# Designing an antibody Fv against a DUF47 domain

The binder covers a mostly helical surface on a DUF47 domain-containing protein from Bacillota. Acidic side chains crowd one part of this surface, while proline, valine and leucine form a hydrophobic patch beside them. All structures and binding effects here come from computation on modelled interfaces, not from measurement.

Target sequence: MGWNLKPKEDKFYELFRDSSEIVCSGATVLLDAMDEYERMPEKLVEINRLEDEGDSVIQTILDKLNQTFLTPFDREDIYTLARELDRILDHIHGTIEKMVLYRTGRPTSDVRELAAVLLKATEEIKQVILKLEDLKANYDQVLQRCEMIKQFENKGDHLYRLGVATLFDQVKDPIEVIKWKEVYEHLETALDHCEDVANLLKGVALKYA

Starting design: VH: EVQLVESGGGLIQPGGSLRLSCAASGLRFIKNRMHWVRQAPGKGLEWVSVLDKDGNTYYADSVKGRFTISRNNSKNTLYLQMNSLRAEDTAIYYCARLQLAGFNSWGQGTLVTVSS VL: DIQMTQSPSSVSASVGDRVTITCRASQGNPYTFAWYQQKPGKAPQLLIYAASYLDSGVPPRFSGSGSGTDFTLTITSLQPEDFASYYCQQFDLLFRATFGGGTKVEIK

Co-folded model of the target and the binder:
Amino acid sequence: MGWNLKPKEDKFYELFRDSSEIVCSGATVLLDAMDEYERMPEKLVEINRLEDEGDSVIQTILDKLNQTFLTPFDREDIYTLARELDRILDHIHGTIEKMVLYRTGRPTSDVRELAAVLLKATEEIKQVILKLEDLKANYDQVLQRCEMIKQFENKGDHLYRLGVATLFDQVKDPIEVIKWKEVYEHLETALDHCEDVANLLKGVALKYA
Amino acid sequence: EVQLVESGGGLIQPGGSLRLSCAASGLRFIKNRMHWVRQAPGKGLEWVSVLDKDGNTYYADSVKGRFTISRNNSKNTLYLQMNSLRAEDTAIYYCARLQLAGFNSWGQGTLVTVSS
Amino acid sequence: DIQMTQSPSSVSASVGDRVTITCRASQGNPYTFAWYQQKPGKAPQLLIYAASYLDSGVPPRFSGSGSGTDFTLTITSLQPEDFASYYCQQFDLLFRATFGGGTKVEIK
Repeated sequence: MGWNLKPKEDKFYELFRDSSEIVCSGATVLLDAMDEYERMPEKLVEINRLEDEGDSVIQTILDKLNQTFLTPFDREDIYTLARELDRILDHIHGTIEKMVLYRTGRPTSDVRELAAVLLKATEEIKQVILKLEDLKANYDQVLQRCEMIKQFENKGDHLYRLGVATLFDQVKDPIEVIKWKEVYEHLETALDHCEDVANLLKGVALKYA
Repeated sequence: EVQLVESGGGLIQPGGSLRLSCAASGLRFIKNRMHWVRQAPGKGLEWVSVLDKDGNTYYADSVKGRFTISRNNSKNTLYLQMNSLRAEDTAIYYCARLQLAGFNSWGQGTLVTVSS
Repeated sequence: DIQMTQSPSSVSASVGDRVTITCRASQGNPYTFAWYQQKPGKAPQLLIYAASYLDSGVPPRFSGSGSGTDFTLTITSLQPEDFASYYCQQFDLLFRATFGGGTKVEIK
């Protein structure tokens, strides 16, 4: 059995892995909420807990950044990555909050599919973050997975545009249109942040591979 | 875990001013809907004010125009500025976080006594 | 603006009793409605959220229900630790909160 000797400065990698896992868990809760709308108040409590845990990890990253002289990659990139991961979870949380607060009812299959695409994007982000410790060995995989995240964002943008167009074309009650448009906007914005993470991580790989 | 700690309570004369503070660990005020809730001795809970995530503020009618809720994001500190204090403002003041699932984080409270 | 009428203001009860507390709200949205328990000298603690969902660690002898603007907290078999004050609470879409007047549950 091998002995793993990691420097103290790799704590940032552990924290980013923890944050990305929390984001994936949030996207899983969101998809489960789409399938089990009648349990939405329980899903809200679960996502509230995940948001608090995620915020704690992000604050630890930021505190460590202020206390650490040598960082594994550019300090601005560490700050930006932490902020973007936090924003993905914020919008997942916002989606569930709006569905509860507005009493939207059961989502359409289009809304559910957009949540499923978001989950796939967060899973890819987690995989890229797992590979950051050895960018020389993982460079091609990092670039490939960042491209997959962009493709998931492109699919999400299509689902968003079609879903909103369908709302305007087929839903007569303008209050229902407004409620569902806000849900769509949270989901698309979460995917936009996933693409921003992918662009950032591609840039980190180019700098340090 | 989330911890909220109020401070700044004390004895003050009617017409005076006092500023309460709430410090947090385990949450950021900018990401949360933060409230002040008070309880007069032997009485029930009374909502006082909210500061929402976008910086909007709302007040109970009993304190409107006299109290101001605010935060300092860099210090992660919430404030309640209380002006023109009256005897009926005597209470324990709680800092609390509201999520859609209710007020799930409370401080221990700080006592404000308004008397001559 | 939310108005809350909670009754009774107090109840004397024995261990094992069923206790029912009611709250009439000006708004009938159960997702914004909650119940709190407060023991002397302590901050309130969330008991029930979204009218009927137990907070983590709350014993199953507690239950909540709502019908229109009428909400009910029930303790089916009162225990010694349940002697406390109970408050209903609702918030509006601007997250302005209103508490009921409270119910003190006392040992008979």

Binder residues carry H: for the heavy chain or L: for the light chain, and target residues have no prefix. Numbering runs sequentially along each chain. Each trial is compared with the parent sequence, meaning the best design so far.

At the start, H:R28, H:K31, H:R33, H:K53 and H:R97 form salt bridges with the target's acids. H:L100 and the light chain cover the hydrophobic patch.

## Trial 1: H:L27P/H:K31Y/L:N29G

How do these changes affect predicted recognition of the target?

Result: Predicted recognition suffers greatly, and the parent sequence stays. The variant cannot be placed reliably on the target. In the parent sequence, H:K31 in CDR-H1 pairs with D55, D86 and D90, H:L27 grazes D55, and L:N29 rests against R103. Losing the lysine's charge is a plausible cause, though proline and glycine may also reshape the loops.

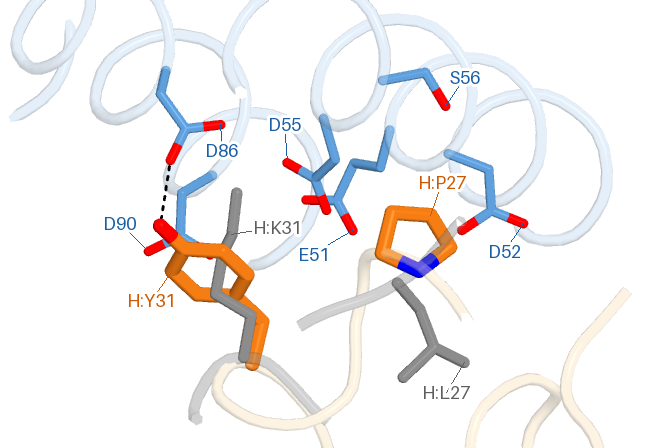
H:K31Y and H:L27P are shown near D55, D86 and D90, with old side chains gray, new ones orange and target residues blue. These views use one predicted model apiece and draw its polar contacts as dashes; the description keeps to bonds found in a majority of the models.

## Trial 2: H:R97Y/L:L93N/L:F95Q

Is this variant predicted to retain less affinity than the parent sequence?

Result: Yes, far less is predicted, and the changes are dropped. No dependable binding geometry emerges. Tyrosine cannot reproduce the salt bridge from H:R97 in CDR-H3 to D52. In CDR-L3, polar amides replace L:L93, which lies against L101, and L:F95, which brushes it. Either kind of loss could matter.

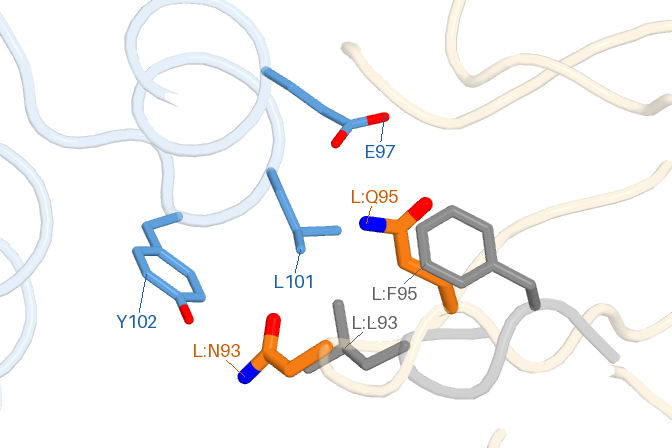
L:L93N and L:F95Q are shown with E97, L101 and Y102.

## Trial 3: H:L27P/H:L100Q/L:L93F

Do these changes give better predicted affinity than the parent sequence has?

Result: No, predicted affinity is much poorer, so none is kept. H:L100 in CDR-H3 nestles among L44, E97, V100 and L101, whereas glutamine only skims V45 and N48. L:F93 loses steady contact with the target. H:P27 settles against D55 and the H:Q99 backbone gains a hydrogen bond to N48, but these apparently cannot offset the lost hydrophobic contact.

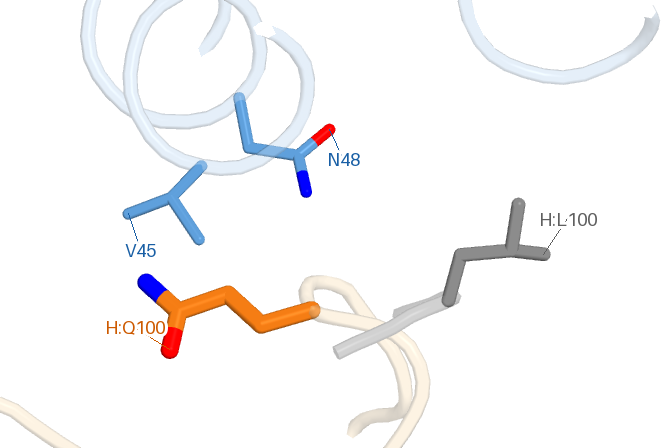
H:L100Q is shown near V45 and N48, with the old binder laid onto the new pose.

## Trial 4: H:K31Y

Up, down or flat: where does this change send predicted binding?

Result: Down, by a large predicted margin, and the parent sequence stands. The model finds no trustworthy placement. This change alone is enough for a loss like that in trial 1. A neutral aromatic ring probably cannot replace a positive charge among D55, D86 and D90.

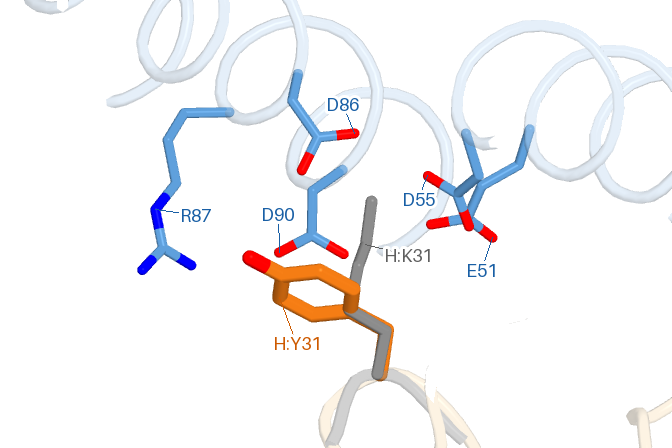
H:K31Y is shown with D55, D86, R87 and D90.

## Trial 5: H:R33K/H:R97K/L:Y49R

What happens to predicted recognition with these changes?

Result: Predicted recognition falls steeply, and the variant is set aside. Its position on the target is uncertain. The lysines keep the charge of the arginines that pair with E97 and D52, but have less reach and fewer hydrogen-bond donors. The framework change L:Y49R also puts a charge where a ring covered nonpolar P41 and V45. The effects cannot be separated here.

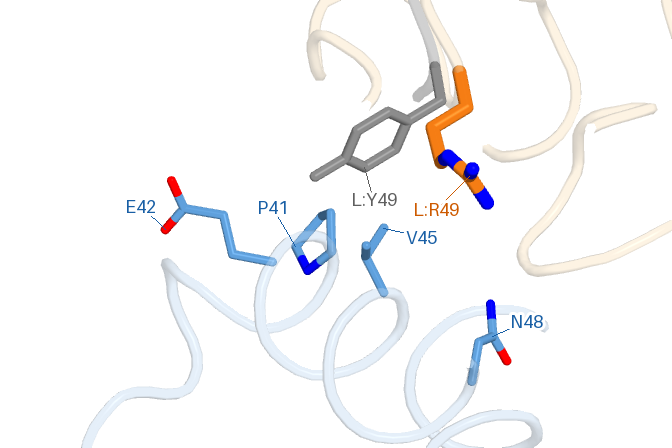
L:Y49R is shown near P41, E42 and V45, with the variant laid onto the earlier design's pose.

## Trial 6: H:R97H/L:A50L/L:Y53E

Is this variant expected to hold less affinity than the parent sequence?

Result: Yes, much less is expected, and nothing carries forward. The complex is not modelled with confidence. Histidine, short and mostly neutral, seems a weak partner for D52. In CDR-L2, leucine may crowd P41 where L:A50 fitted, and glutamate may repel E42, which L:Y53 lay against.

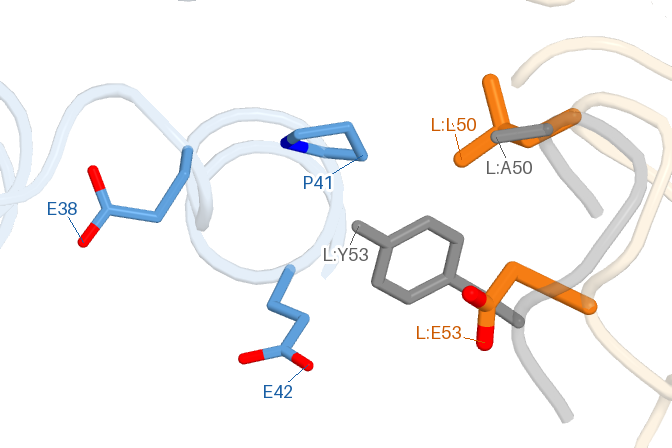
L:Y53E and L:A50L are shown with E38, P41 and E42.

## Trial 7: H:R97S/L:Y31R/L:Y53I

Does this combination improve on the predicted affinity of the parent sequence?

Result: No, predicted affinity is far poorer, and the combination is discarded. No clear binding arrangement appears. Serine gives up the salt bridge to D52, and isoleucine removes the ring beside P41 and E42. L:Y31 in CDR-L1 touches P41, V100 and R103, so arginine there could face both nonpolar surface and a like charge.

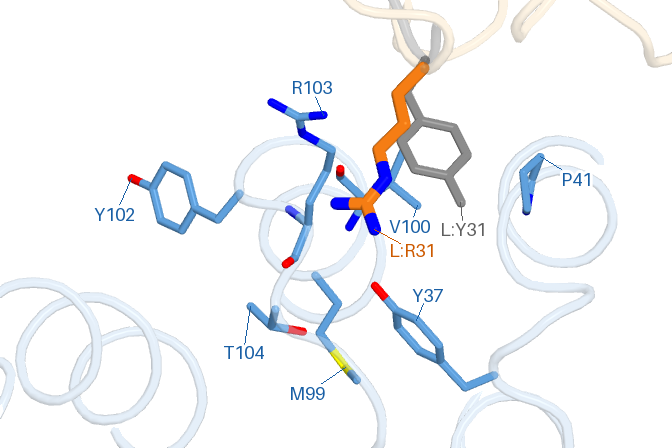
L:Y31R is shown near P41, V100 and R103, with the variant laid onto the earlier design's pose.

## Trial 8: H:R97N/L:Y49F/L:F95H

Is predicted binding up, down or flat with these changes?

Result: Sharply down in the prediction, so the starting design remains the parent sequence. The variant has no reliable placement. L:Y49F keeps the ring that meets P41 and V45, and L:F95H alters only a glancing contact with L101. Losing the H:R97 salt bridge to D52 is the likeliest cause, though it is not isolated.

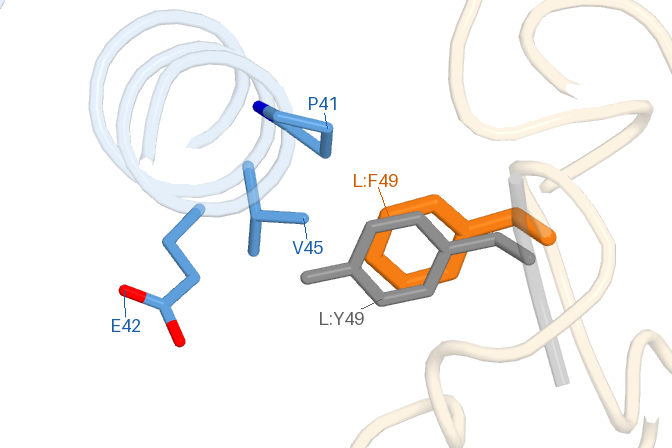
L:Y49F is shown with P41, E42 and V45.

## Trial 9: H:Q99R

How does this change affect how well the binder is predicted to recognise the target?

Result: Predicted recognition improves, and H:Q99R enters the parent sequence. Glutamine at this CDR-H3 position simply lies against N48. Arginine keeps that contact, hydrogen-bonds to the N48 backbone and forms salt bridges with E51 and D52. Its length and positive charge appear well matched to these acids.

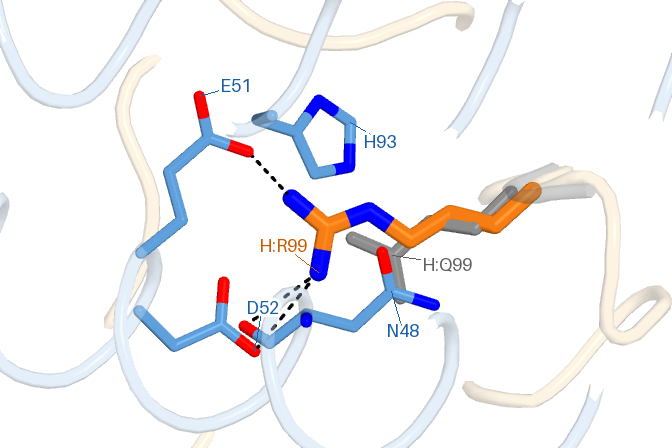
H:Q99R is shown with N48, E51, D52 and H93.

## Trial 10: H:R97K

Does this variant retain less predicted affinity than the parent sequence?

Result: Yes, far less is predicted, so arginine stays. Lysine still pairs with D52, but elsewhere H:K53 loses its salt bridge to E97 and L:N29 leaves R103. The local contact does not explain so large a drop. Arginine's broad, flat head group may help position the binder, which would fit the losses in every trial that replaces it.

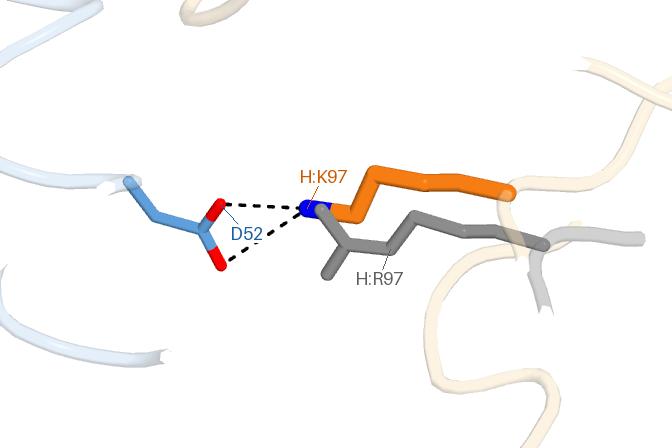
H:R97K is shown with D52.

## Trial 11: L:Y49V

Does this change give the binder better predicted affinity than the parent sequence?

Result: No, predicted affinity is poorer, and tyrosine is retained. Its ring spans P41 and V45, while valine only just reaches V45. Hydrophobic character alone seems insufficient at this framework position if the side chain is too short.

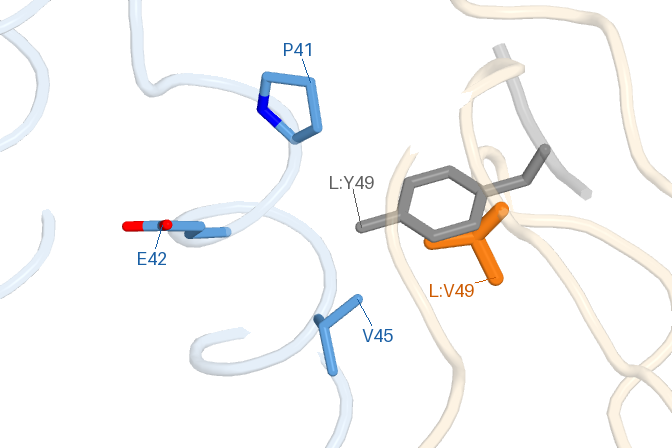
L:Y49V is shown with P41, E42 and V45.

## Trial 12: H:G102N/L:Y31M/L:T32L

Up, down or flat: what is the predicted effect on binding?

Result: Up in the prediction, and all three changes join the parent sequence. H:G102 has no steady contact, whereas asparagine meets V45 and bonds to N48 through its backbone. L:M31 keeps P41 and V100 and trades R103 for M40. L:L32 sits against L101, which threonine only grazed.

Nearby, H:A101 reaches L44, H:F103 reaches N48, and the H:L100 backbone bonds to N48. This closer fit seems to outweigh the loss of the H:K31 salt bridge to D55 and of the H:K53 and H:L100 contacts with E97. No single change can take the credit.

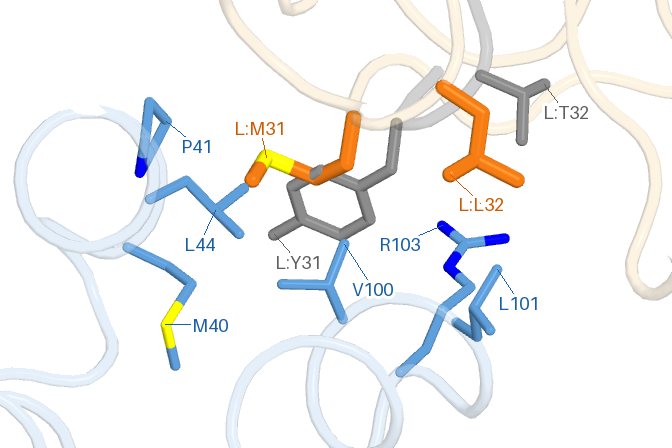
L:Y31M and L:T32L are shown with M40, P41, V100 and L101.

## Trial 13: H:R99N/H:L100I/H:N102G

What do these changes do to predicted recognition?

Result: Predicted recognition suffers badly, and the parent sequence is unchanged. H:N99 stays beside N48 but lacks the salt bridges to E51 and D52. H:I100 keeps L44 and meets E97 and L101, but loses V100 and the backbone bond to N48. H:G102 makes no lasting contact, and H:A101 and H:F103 lose theirs. Renewed contacts from H:K53, L:Y49 and L:Y53 apparently cannot compensate for a looser CDR-H3.

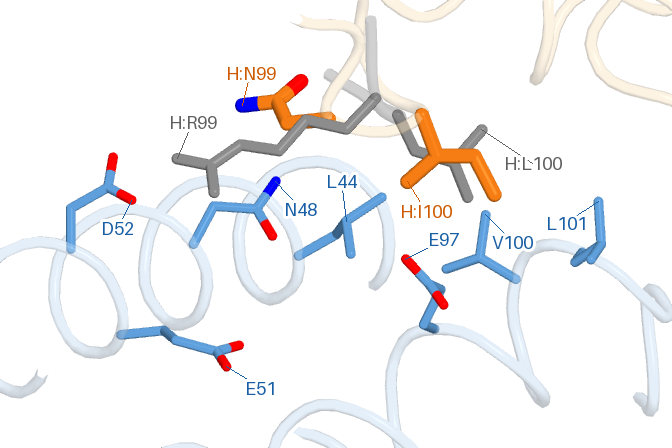
H:L100I and H:R99N are shown with L44, N48, E51, D52 and V100.

## Trial 14: H:L100F/L:N29S/L:L93F

Is less affinity predicted for this variant than for the parent sequence?

Result: Yes, much less is predicted, and the changes are not kept. H:F100 touches L44, E97, V100 and L101, and L:F93 keeps the contact with L101. However, the backbone bonds from H:100 and H:N102 to N48 disappear, L:L32 leaves L101, and L:S29 scarcely reaches R103. The bulkier rings may push neighbouring residues off the surface.

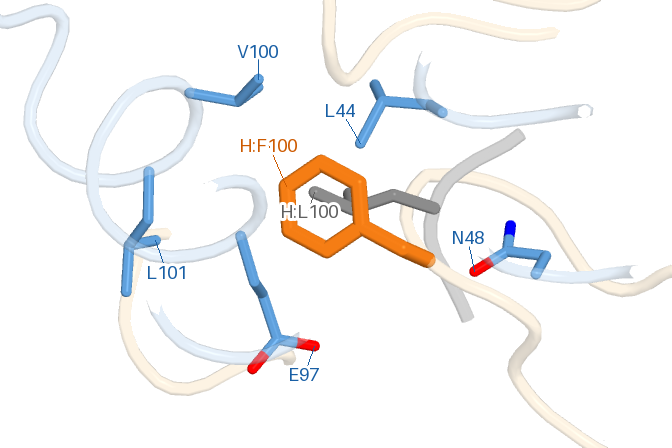
H:L100F is shown with L44, N48, V100 and L101.

## Trial 15: H:K31R/H:N32K/L:F95G

Do these changes yield better predicted affinity than the parent sequence has?

Result: Yes, better affinity is predicted, and all three carry forward. H:R31 keeps the salt bridge to D90 but gives up D86 and comes close to the like charge of R87. H:K32 pairs with D55 and lies along E51, where asparagine had no steady contact. H:K53 gains D90 and H93, and H:R97 gains E51. L:G95 loosens the contact with L101, and L:L93 leaves that residue. Fuller pairing with the acids probably drives the gain, though no change is tested alone.

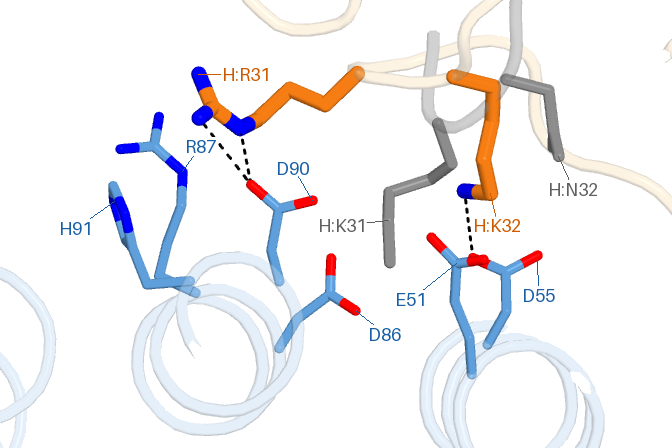
H:K31R and H:N32K are shown with E51, D55, D86, R87 and D90.

## Trial 16: H:R99Q/L:Y53M/L:D92Y

Does predicted binding go up, go down or stay flat?

Result: Down in the prediction, and the parent sequence is retained. H:Q99 touches N48 and hydrogen-bonds to H93, but the salt bridges to E51 and D52 are gone. L:M53 loses tyrosine's contact with P41 and its hydrogen bond to E42. L:Y92, like the aspartate before it, only brushes L101. H:R31 gains a salt bridge to D86, apparently too little to compensate.

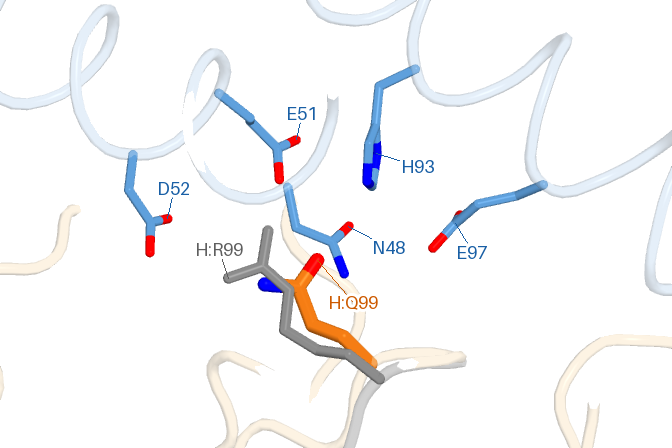
H:R99Q is shown with N48, E51, D52 and H93.

## The final design

The best design comes from trial 15 and carries H:K31R/H:N32K/H:Q99R/H:G102N/L:Y31M/L:T32L/L:F95G. It is predicted to bind far better than the start, with a confidently modelled interface.

Final sequence: VH: EVQLVESGGGLIQPGGSLRLSCAASGLRFIRKRMHWVRQAPGKGLEWVSVLDKDGNTYYADSVKGRFTISRNNSKNTLYLQMNSLRAEDTAIYYCARLRLANFNSWGQGTLVTVSS VL: DIQMTQSPSSVSASVGDRVTITCRASQGNPMLFAWYQQKPGKAPQLLIYAASYLDSGVPPRFSGSGSGTDFTLTITSLQPEDFASYYCQQFDLLGRATFGGGTKVEIK

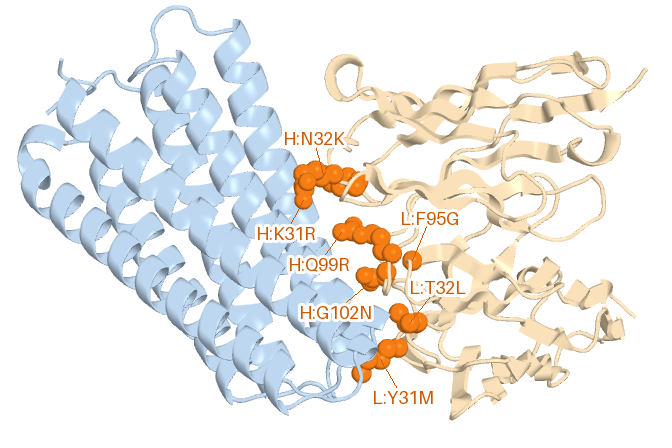
The final complex is shown with the target pale blue, the binder pale orange and side chains that differ from the start as orange spheres.

## What this target wants from a binder

The predictions favor long, positive side chains facing E51, D52, D55, D86, D90 and E97. Single changes support arginine at H:97 and H:99, and point to a positive charge at H:31. H:R28, H:K32, H:R33 and H:K53 complete this network.

On the hydrophobic patch, the predictions favor H:L100 against L44, V100 and L101, with L:M31 and L:L32 alongside and H:N102 by V45 and N48. Tyrosine suits L:49 over V45 and L:53 beside P41 and E42. Of these positions, only L:49 is tested alone.

The predictions argue against removing positive charge opposite the acids, treating lysine as equivalent to H:R97, or shrinking L:Y49 to valine. More tentatively, they disfavor polar, β-branched or aromatic replacements for H:L100, and new charges beside P41.